# Reading a minibinder's interface with an Hpt domain-containing protein

The starting design is a helical minibinder of 67 residues, set against an Hpt domain-containing protein from Flammeovirgaceae.

Target: MAISTYPMDFSFTDTLFEGDKEGYIDFLSISIDEFESDFPKLKVALEDKDSDLFSAVKHKFSTRLHTFNLDTLERFMADVGANYKEDVNSVDPTMAWAELERHLRNILDTLNEKLSEIKNN

Starting design: EEEEEEEQAELLLELAEEFLFGGHDFENSEDIKEKYQKLSPEMRKVFIELLQDSELLREAIALLRNR

A model of the two together, with the target as the first chain:
Amino acid sequence: MAISTYPMDFSFTDTLFEGDKEGYIDFLSISIDEFESDFPKLKVALEDKDSDLFSAVKHKFSTRLHTFNLDTLERFMADVGANYKEDVNSVDPTMAWAELERHLRNILDTLNEKLSEIKNN
Amino acid sequence: EEEEEEEQAELLLELAEEFLFGGHDFENSEDIKEKYQKLSPEMRKVFIELLQDSELLREAIALLRNR
């Protein structure tokens, strides 16, 4: 059974792309690429204690987080960002990155499973 | 023709605004789908790319409002 347990919500995009299989494939493919491109920037921001870079990437992400109802990740990133703005030393970069990386791995696995499902229908 | 191009620009603007400022519940997703399906294939690709980046989406809205 290939059902993901990660709480990523496809109900909005399933509705949006109803009747446009090629558009959905393009959307999912681009989403995978953008997550893969953006997450290393979060790692750099944490390692360099760069609050501005973290906030810029978080802001870029916001539409994707809402699209897939990724509330837990959104709240975690908001908490990290707020703490970072108050005091860059209030965030443990190793622990913050471990949590972000866990989310990224789950998101990518889930998106790839969905993409495969759409391509095979 | 010029009327069709203006219609596409208005559809893209409405879609972008509804996506950025609207909720993602079922009724909103049906309204967004309806407008998306009226877009040409070229404009659908533009919309899909805008969905990835909130800054690009905001910039597109500003440009479309001032066209």

Every structure and binding effect here is computed rather than measured.

The binder's second helix lies along target F12, T15 and L16, with polar contacts to target E18 and D20. Its third helix sets I48 and L51 against target F27, and its fourth meets target H59. Target residues are always labelled as such; all others are the binder's. Each mutant is made from, and compared with, the parent, meaning the best design so far.

## Q37N+I48E+E55R

Problem: Q37 hydrogen-bonds to target E18's backbone, I48 rests against target F17, G23 and F27, and E55 hydrogen-bonds to target H59. How does Q37N+I48E+E55R fare?

Solution: It ranks far lower, and no reliable complex emerges. Placing a charge between aromatic rings is a likely cause, though the other substitutions may contribute.

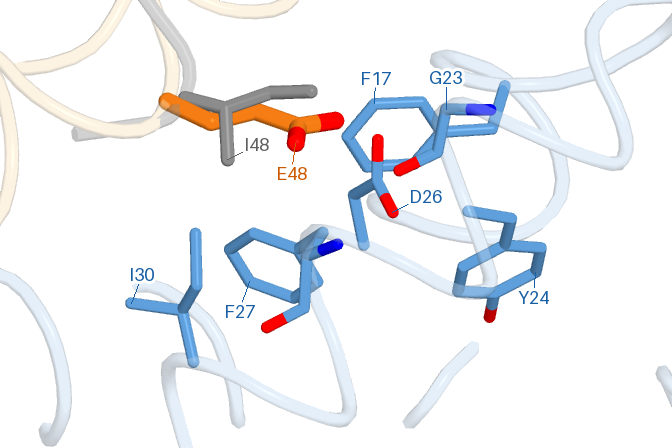
I48E overlaid on the parent's pose near target F17, G23 and F27, with the old side chain gray, the new orange and target residues blue. The close-ups each come from a single predicted structure, whose polar contacts are dashed; the text goes by what most predictions agree on, which may be fewer bonds.

## H24Y+K33M+S54P

Problem: H24 touches target F12, K33 forms a salt bridge with target E18, and S54 hydrogen-bonds to target H59's backbone. What follows from H24Y+K33M+S54P?

Solution: The predicted loss is large. The binder's placement becomes uncertain, so contacts cannot identify the cause.

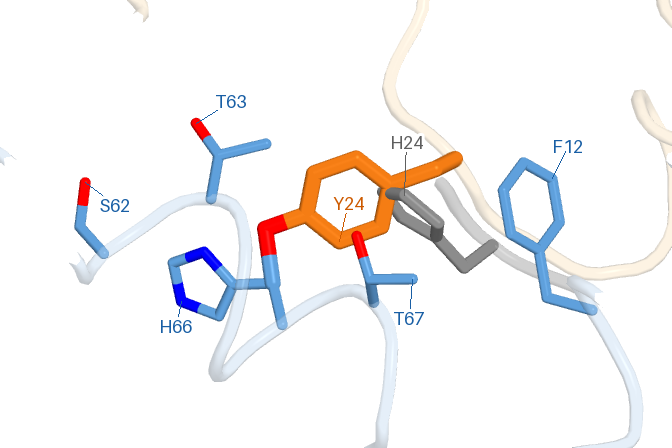
H24Y beside target F12, H66 and T67.

## Q52S

Problem: Q52 lies across target I30, S31 and E34, hydrogen-bonding to that serine. What does shortening it to serine do?

Solution: The modelled interface deteriorates sharply. S52 only grazes the target, and F47 loses contact with target L16. Serine is probably too short to fill this site.

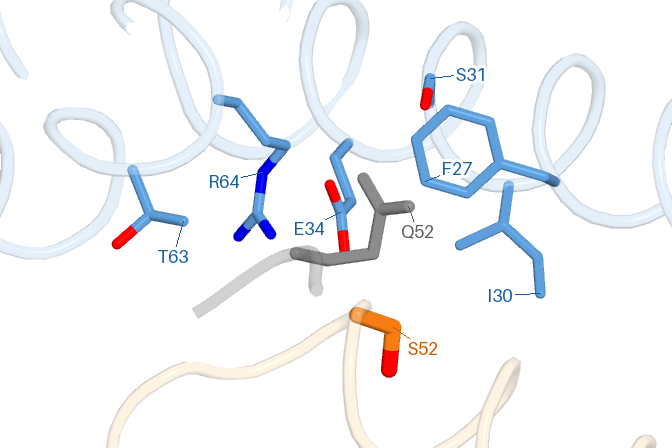
Q52S near target I30, S31, E34 and R64.

## Q37K+E49Q+L57V

Problem: Q37 bonds to target E18's backbone, E49 has no lasting contact, and L57 brushes target T63. Where does Q37K+E49Q+L57V rank?

Solution: It ranks far below the parent. K37 loses the hydrogen bond, Q49 skims target I30, and V57 makes no stable contact. The lost bond may matter, but its effect is not isolated.

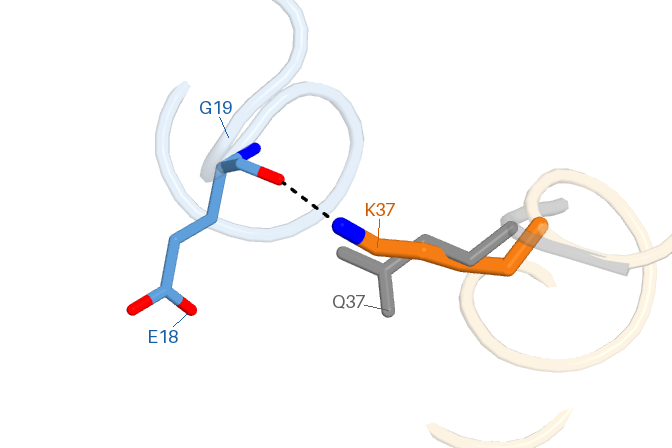
Q37K beside target E18 and G19.

## Q52I

Problem: Q52 offers both packing and a side-chain hydrogen bond to target S31. What happens with nonpolar isoleucine?

Solution: Q52I is predicted to be neutral and is not kept. I52 loses that bond but contacts target F27, I30, S31, E34 and R64. Taken with Q52S, this suggests that filling the space matters more than polarity.

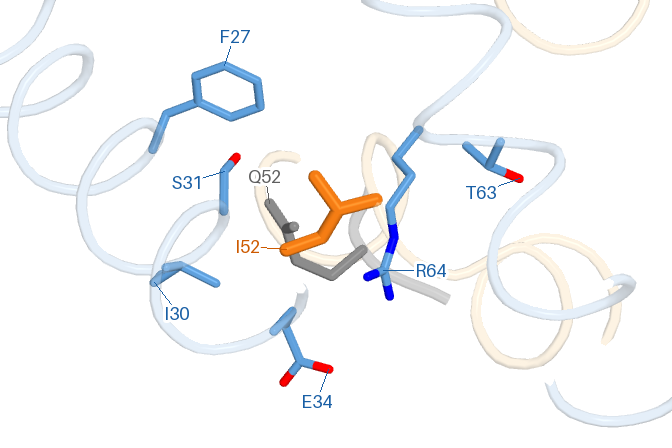
Q52I among target F27, I30, S31 and R64.

## L20Y+R44K+F47A

Problem: L20 grazes target T63, R44 pairs with target D20, and F47 leans on target L16. What does L20Y+R44K+F47A do?

Solution: The ranking hardly moves, and the parent stays. The salt bridge and F47's contact disappear, while Y20 only brushes target H59. Those interactions may be dispensable, or offset by new S54 contacts with target H59 and T63.

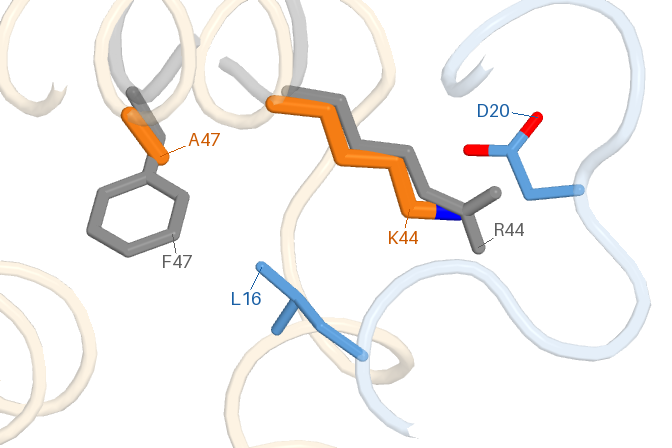
R44K+F47A near target L16 and D20.

## K33R+Q52S+S54P

Problem: K33 pairs with target E18, Q52 spans target I30, S31 and E34, and S54 bonds to target H59. How does K33R+Q52S+S54P compare?

Solution: It underperforms heavily in silico. R33 keeps the salt bridge and P54 meets target K60, but S52 scarcely reaches the target. Q52S, a large loss alone, could suffice to explain this.

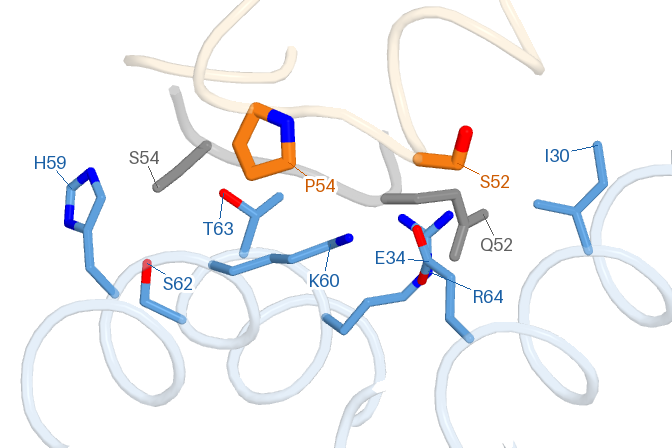
Q52S+S54P near target I30, E34, H59 and K60.

## K33Y+Y36A+E55A

Problem: K33 contacts target T15, L16 and E18; Y36 covers target L16 and F17 and hydrogen-bonds to target D20; E55 engages target H59. What comes of K33Y+Y36A+E55A?

Solution: A large predicted loss follows, with no dependable binding pose. Removing Y36's ring and hydroxyl plausibly contributes, although all three substitutions alter interface residues.

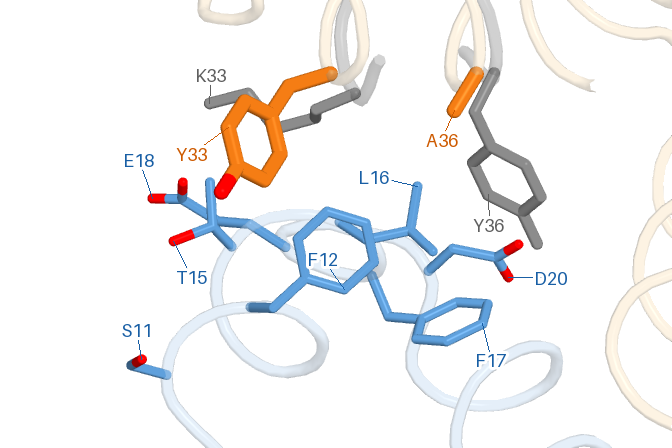
K33Y+Y36A overlaid on the parent's pose near target L16, F17, E18 and D20.

## I48D

Problem: I48 sits against target F17, G23 and F27. How does aspartate fare there?

Solution: I48D is predicted to be strongly deleterious, and the binder cannot be placed with confidence. A carboxylate would shed water here without finding a charged partner, which probably also hurts the mutant containing I48E.

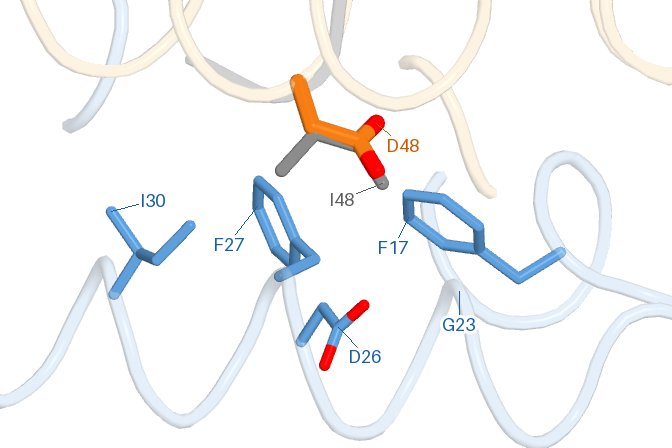
I48D overlaid on the parent's pose near target F17, G23, D26 and F27.

## E30T+K33F+R58T

Problem: E30 touches target T15 near the like-charged target E18, K33 pairs with that glutamate, and R58 hydrogen-bonds to target H59. What does E30T+K33F+R58T yield?

Solution: The mutant ranks much lower. F33 lies against target F12, T15 and L16, but neither threonine holds a contact. The lost interactions seem to outweigh any relief of charge repulsion.

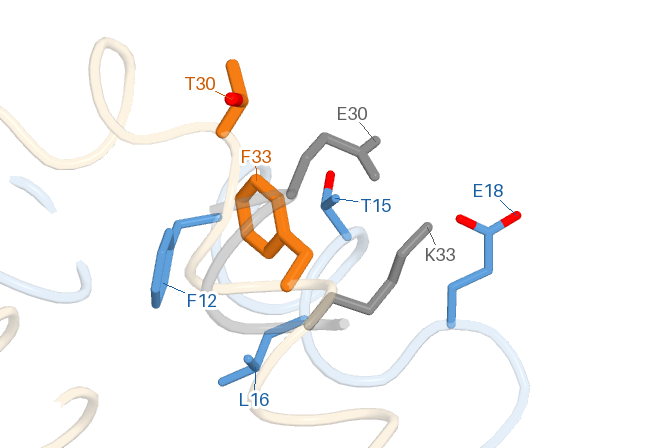
E30T+K33F near target F12, T15, L16 and E18.

## S29P+Q37H+L57R

Problem: S29 touches target F12 and T15, Q37 bonds to target E18's backbone, and L57 skims target T63. How does S29P+Q37H+L57R perform?

Solution: The modelled interface deteriorates greatly. Yet P29 and H37 preserve the old contacts, and R57 hydrogen-bonds to target T63. F19 and L51 lose their contacts with that threonine, but no clear explanation emerges.

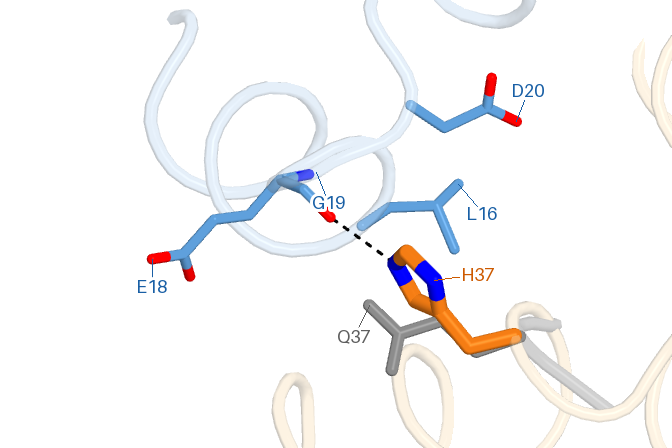
Q37H beside target E18 and G19.

## K33A

Problem: K33 lies over target T15 and L16 and forms a salt bridge with target E18. What does trimming it to alanine do?

Solution: K33A ranks about level with the parent and is not adopted. A33 still touches target T15 and L16, suggesting that the salt bridge is optional.

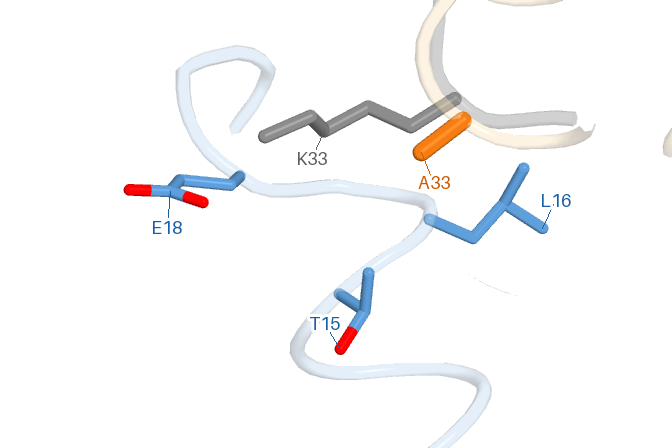
K33A near target T15, L16 and E18.

## K33I

Problem: What if isoleucine takes K33's place against target T15, L16 and E18?

Solution: The result is a large predicted loss. I33 touches target T15 and L16, but S29 and E30 lose target T15. Since alanine also lacks the salt bridge, the likelier cause is a branched side chain disturbing how the helix sits.

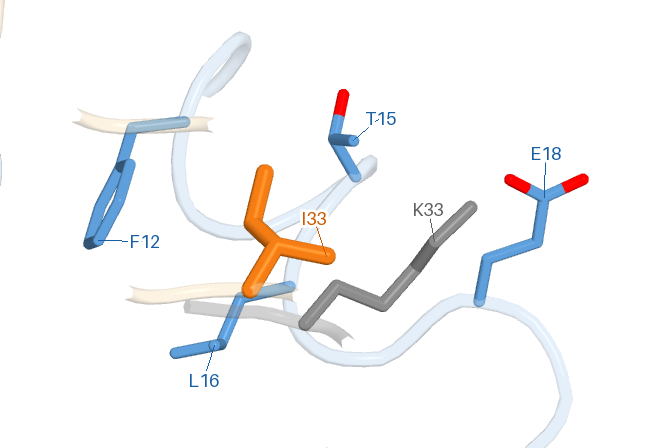
K33I near target F12, T15, L16 and E18.

## S29A

Problem: S29, in the second helix, faces target F12 and T15. What does removing its hydroxyl with S29A do?

Solution: S29A ranks higher and becomes the parent. A29 keeps both contacts, F26 gains target T15, and I32 shifts from target F12 to target L16. Alanine favors helices and probably suits this largely nonpolar spot better.

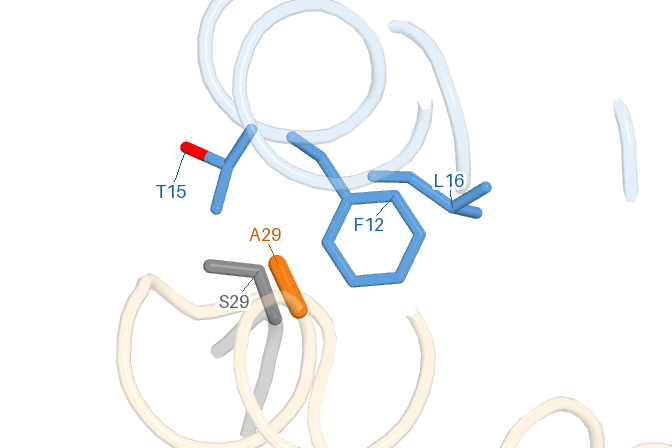
S29A beside target F12, T15 and L16.

## S54P

Problem: In this parent, S54 hydrogen-bonds with target H59, K60 and S62 and touches target T63. How does proline fare?

Solution: S54P underperforms by a wide margin in silico. P54 holds no stable contact, and Q52 loses target S31. Proline lacks serine's hydrogen-bond donors, which may let the binder shift in this sequence context.

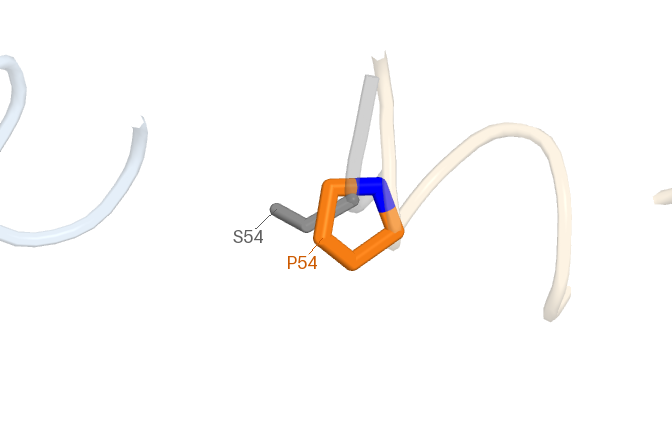
S54P, with the parent binder overlaid on the mutant's pose.

## F19Q+H24V+Y36K

Problem: F19 touches target F12 and T63, H24 meets target F12 and H66, and Y36 covers target L16, F17 and D20. What follows from F19Q+H24V+Y36K?

Solution: It ranks far lower, without a trustworthy pose. Stripping these rings likely removes important packing, though their individual shares are unknown.

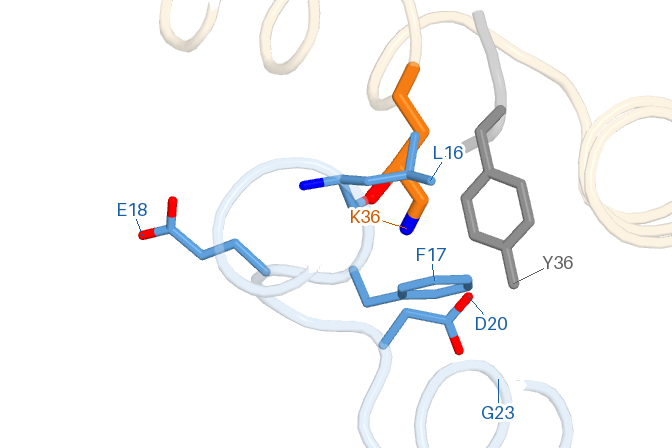
Y36K near target L16, F17 and D20.

## D25T+I32R+S54M

Problem: D25 grazes target F12, I32 contacts target L16, and S54 bonds with target H59, K60 and S62. Where does D25T+I32R+S54M land?

Solution: It is predicted to be neutral, so the parent stays. T25 has no lasting contact, R32 meets target F12, and M54 lies against target H59, K60 and T63, keeping the backbone bond to that lysine. Packing may compensate for serine's missing hydroxyl.

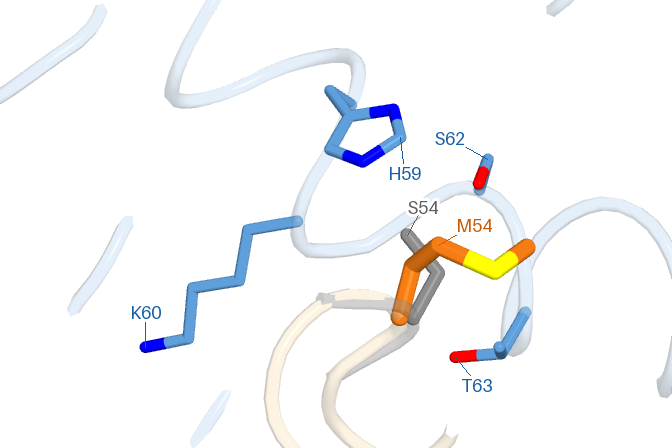
S54M near target H59, K60, S62 and T63.

## H24Y+F26Q+K33R

Problem: H24 touches target F12 and H66, F26 touches target T15, and K33 contacts target L16 and E18. What does H24Y+F26Q+K33R bring?

Solution: It brings a predicted gain, and all three substitutions carry forward. Y24 extends to target T67, and Q26 hydrogen-bonds to target T15 and target S11's backbone. R33 keeps the salt bridge and bonds to target T15's backbone. The added hydrogen bonds may help, but no substitution can be credited alone.

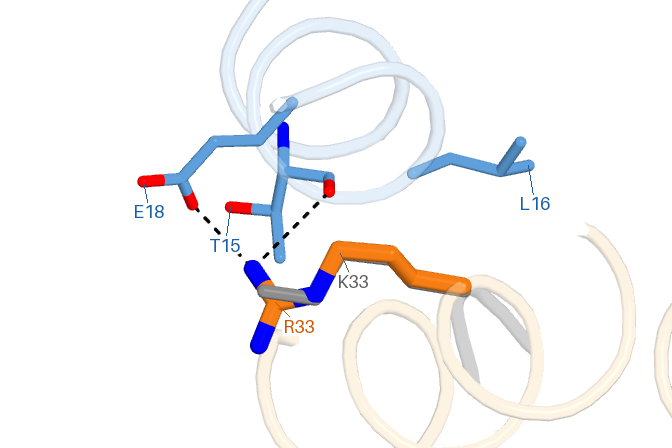
K33R beside target T15, L16 and E18.

## F19Y+E49P+S54P

Problem: F19 contacts target F12 and T63, E49 brushes target I30, and S54 bonds with target H59, K60 and S62. How does F19Y+E49P+S54P fare?

Solution: It outperforms the parent in silico and is kept. Y19 touches target F12 and L16 and hydrogen-bonds to target T67, while P49 remains peripheral. P54 now rests against target H59, K60 and T63. Given its large loss alone in an earlier parent, S54P appears to depend on the surrounding substitutions.

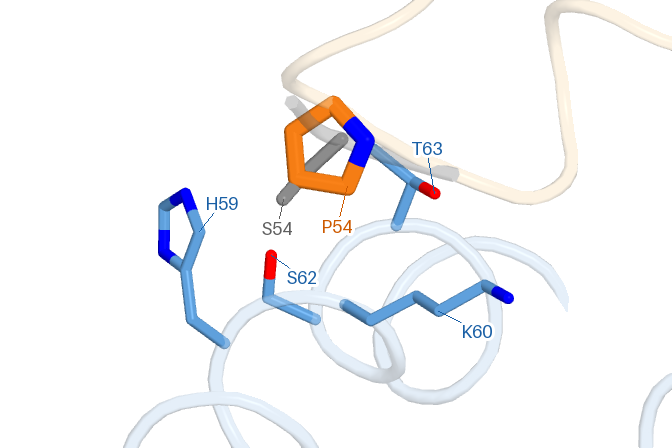
S54P beside target H59, K60, S62 and T63.

## The resulting design

The best design carries F19Y+H24Y+F26Q+S29A+K33R+E49P+S54P. It ranks far higher than the start, with a confidently predicted interface.

Final design: EEEEEEEQAELLLELAEEYLFGGYDQENAEDIREKYQKLSPEMRKVFIPLLQDPELLREAIALLRNR

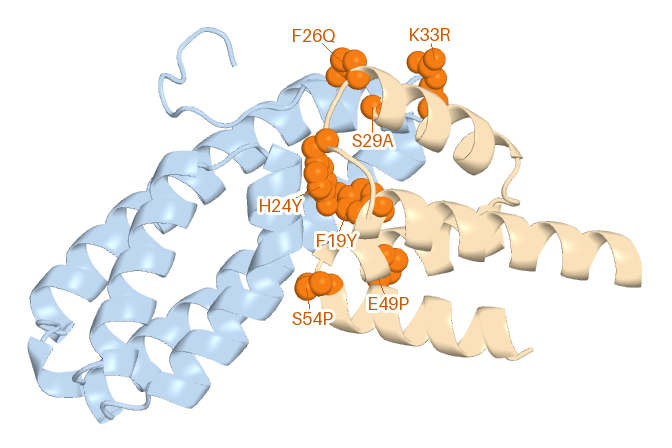
The final complex, with the target pale blue, the binder pale orange and side chains that differ from the start as orange spheres.

## What this target wants

The predictions favor nonpolar cover for target F12, L16, F17 and F27. That means a hydrophobic side chain at binder position 48, a small alanine at 29, and probably aromatic rings at 19, 24 and 36, though these were changed only in groups. Position 52 needs enough bulk to reach target I30, S31 and E34, which either glutamine or isoleucine supplies.

Around this core, the favored combinations add hydrogen bonds, from Y19 to target T67 and from Q26 to target S11 and T15. The salt bridges from positions 33 and 44 look less essential.

The predictions disfavor acidic residues at 48, serine at 52, isoleucine at 33 and removing the aromatic rings together. Position 54 can accommodate serine, methionine or proline, but proline ranks well in only one of the combinations tried and should be judged with the rest of the sequence.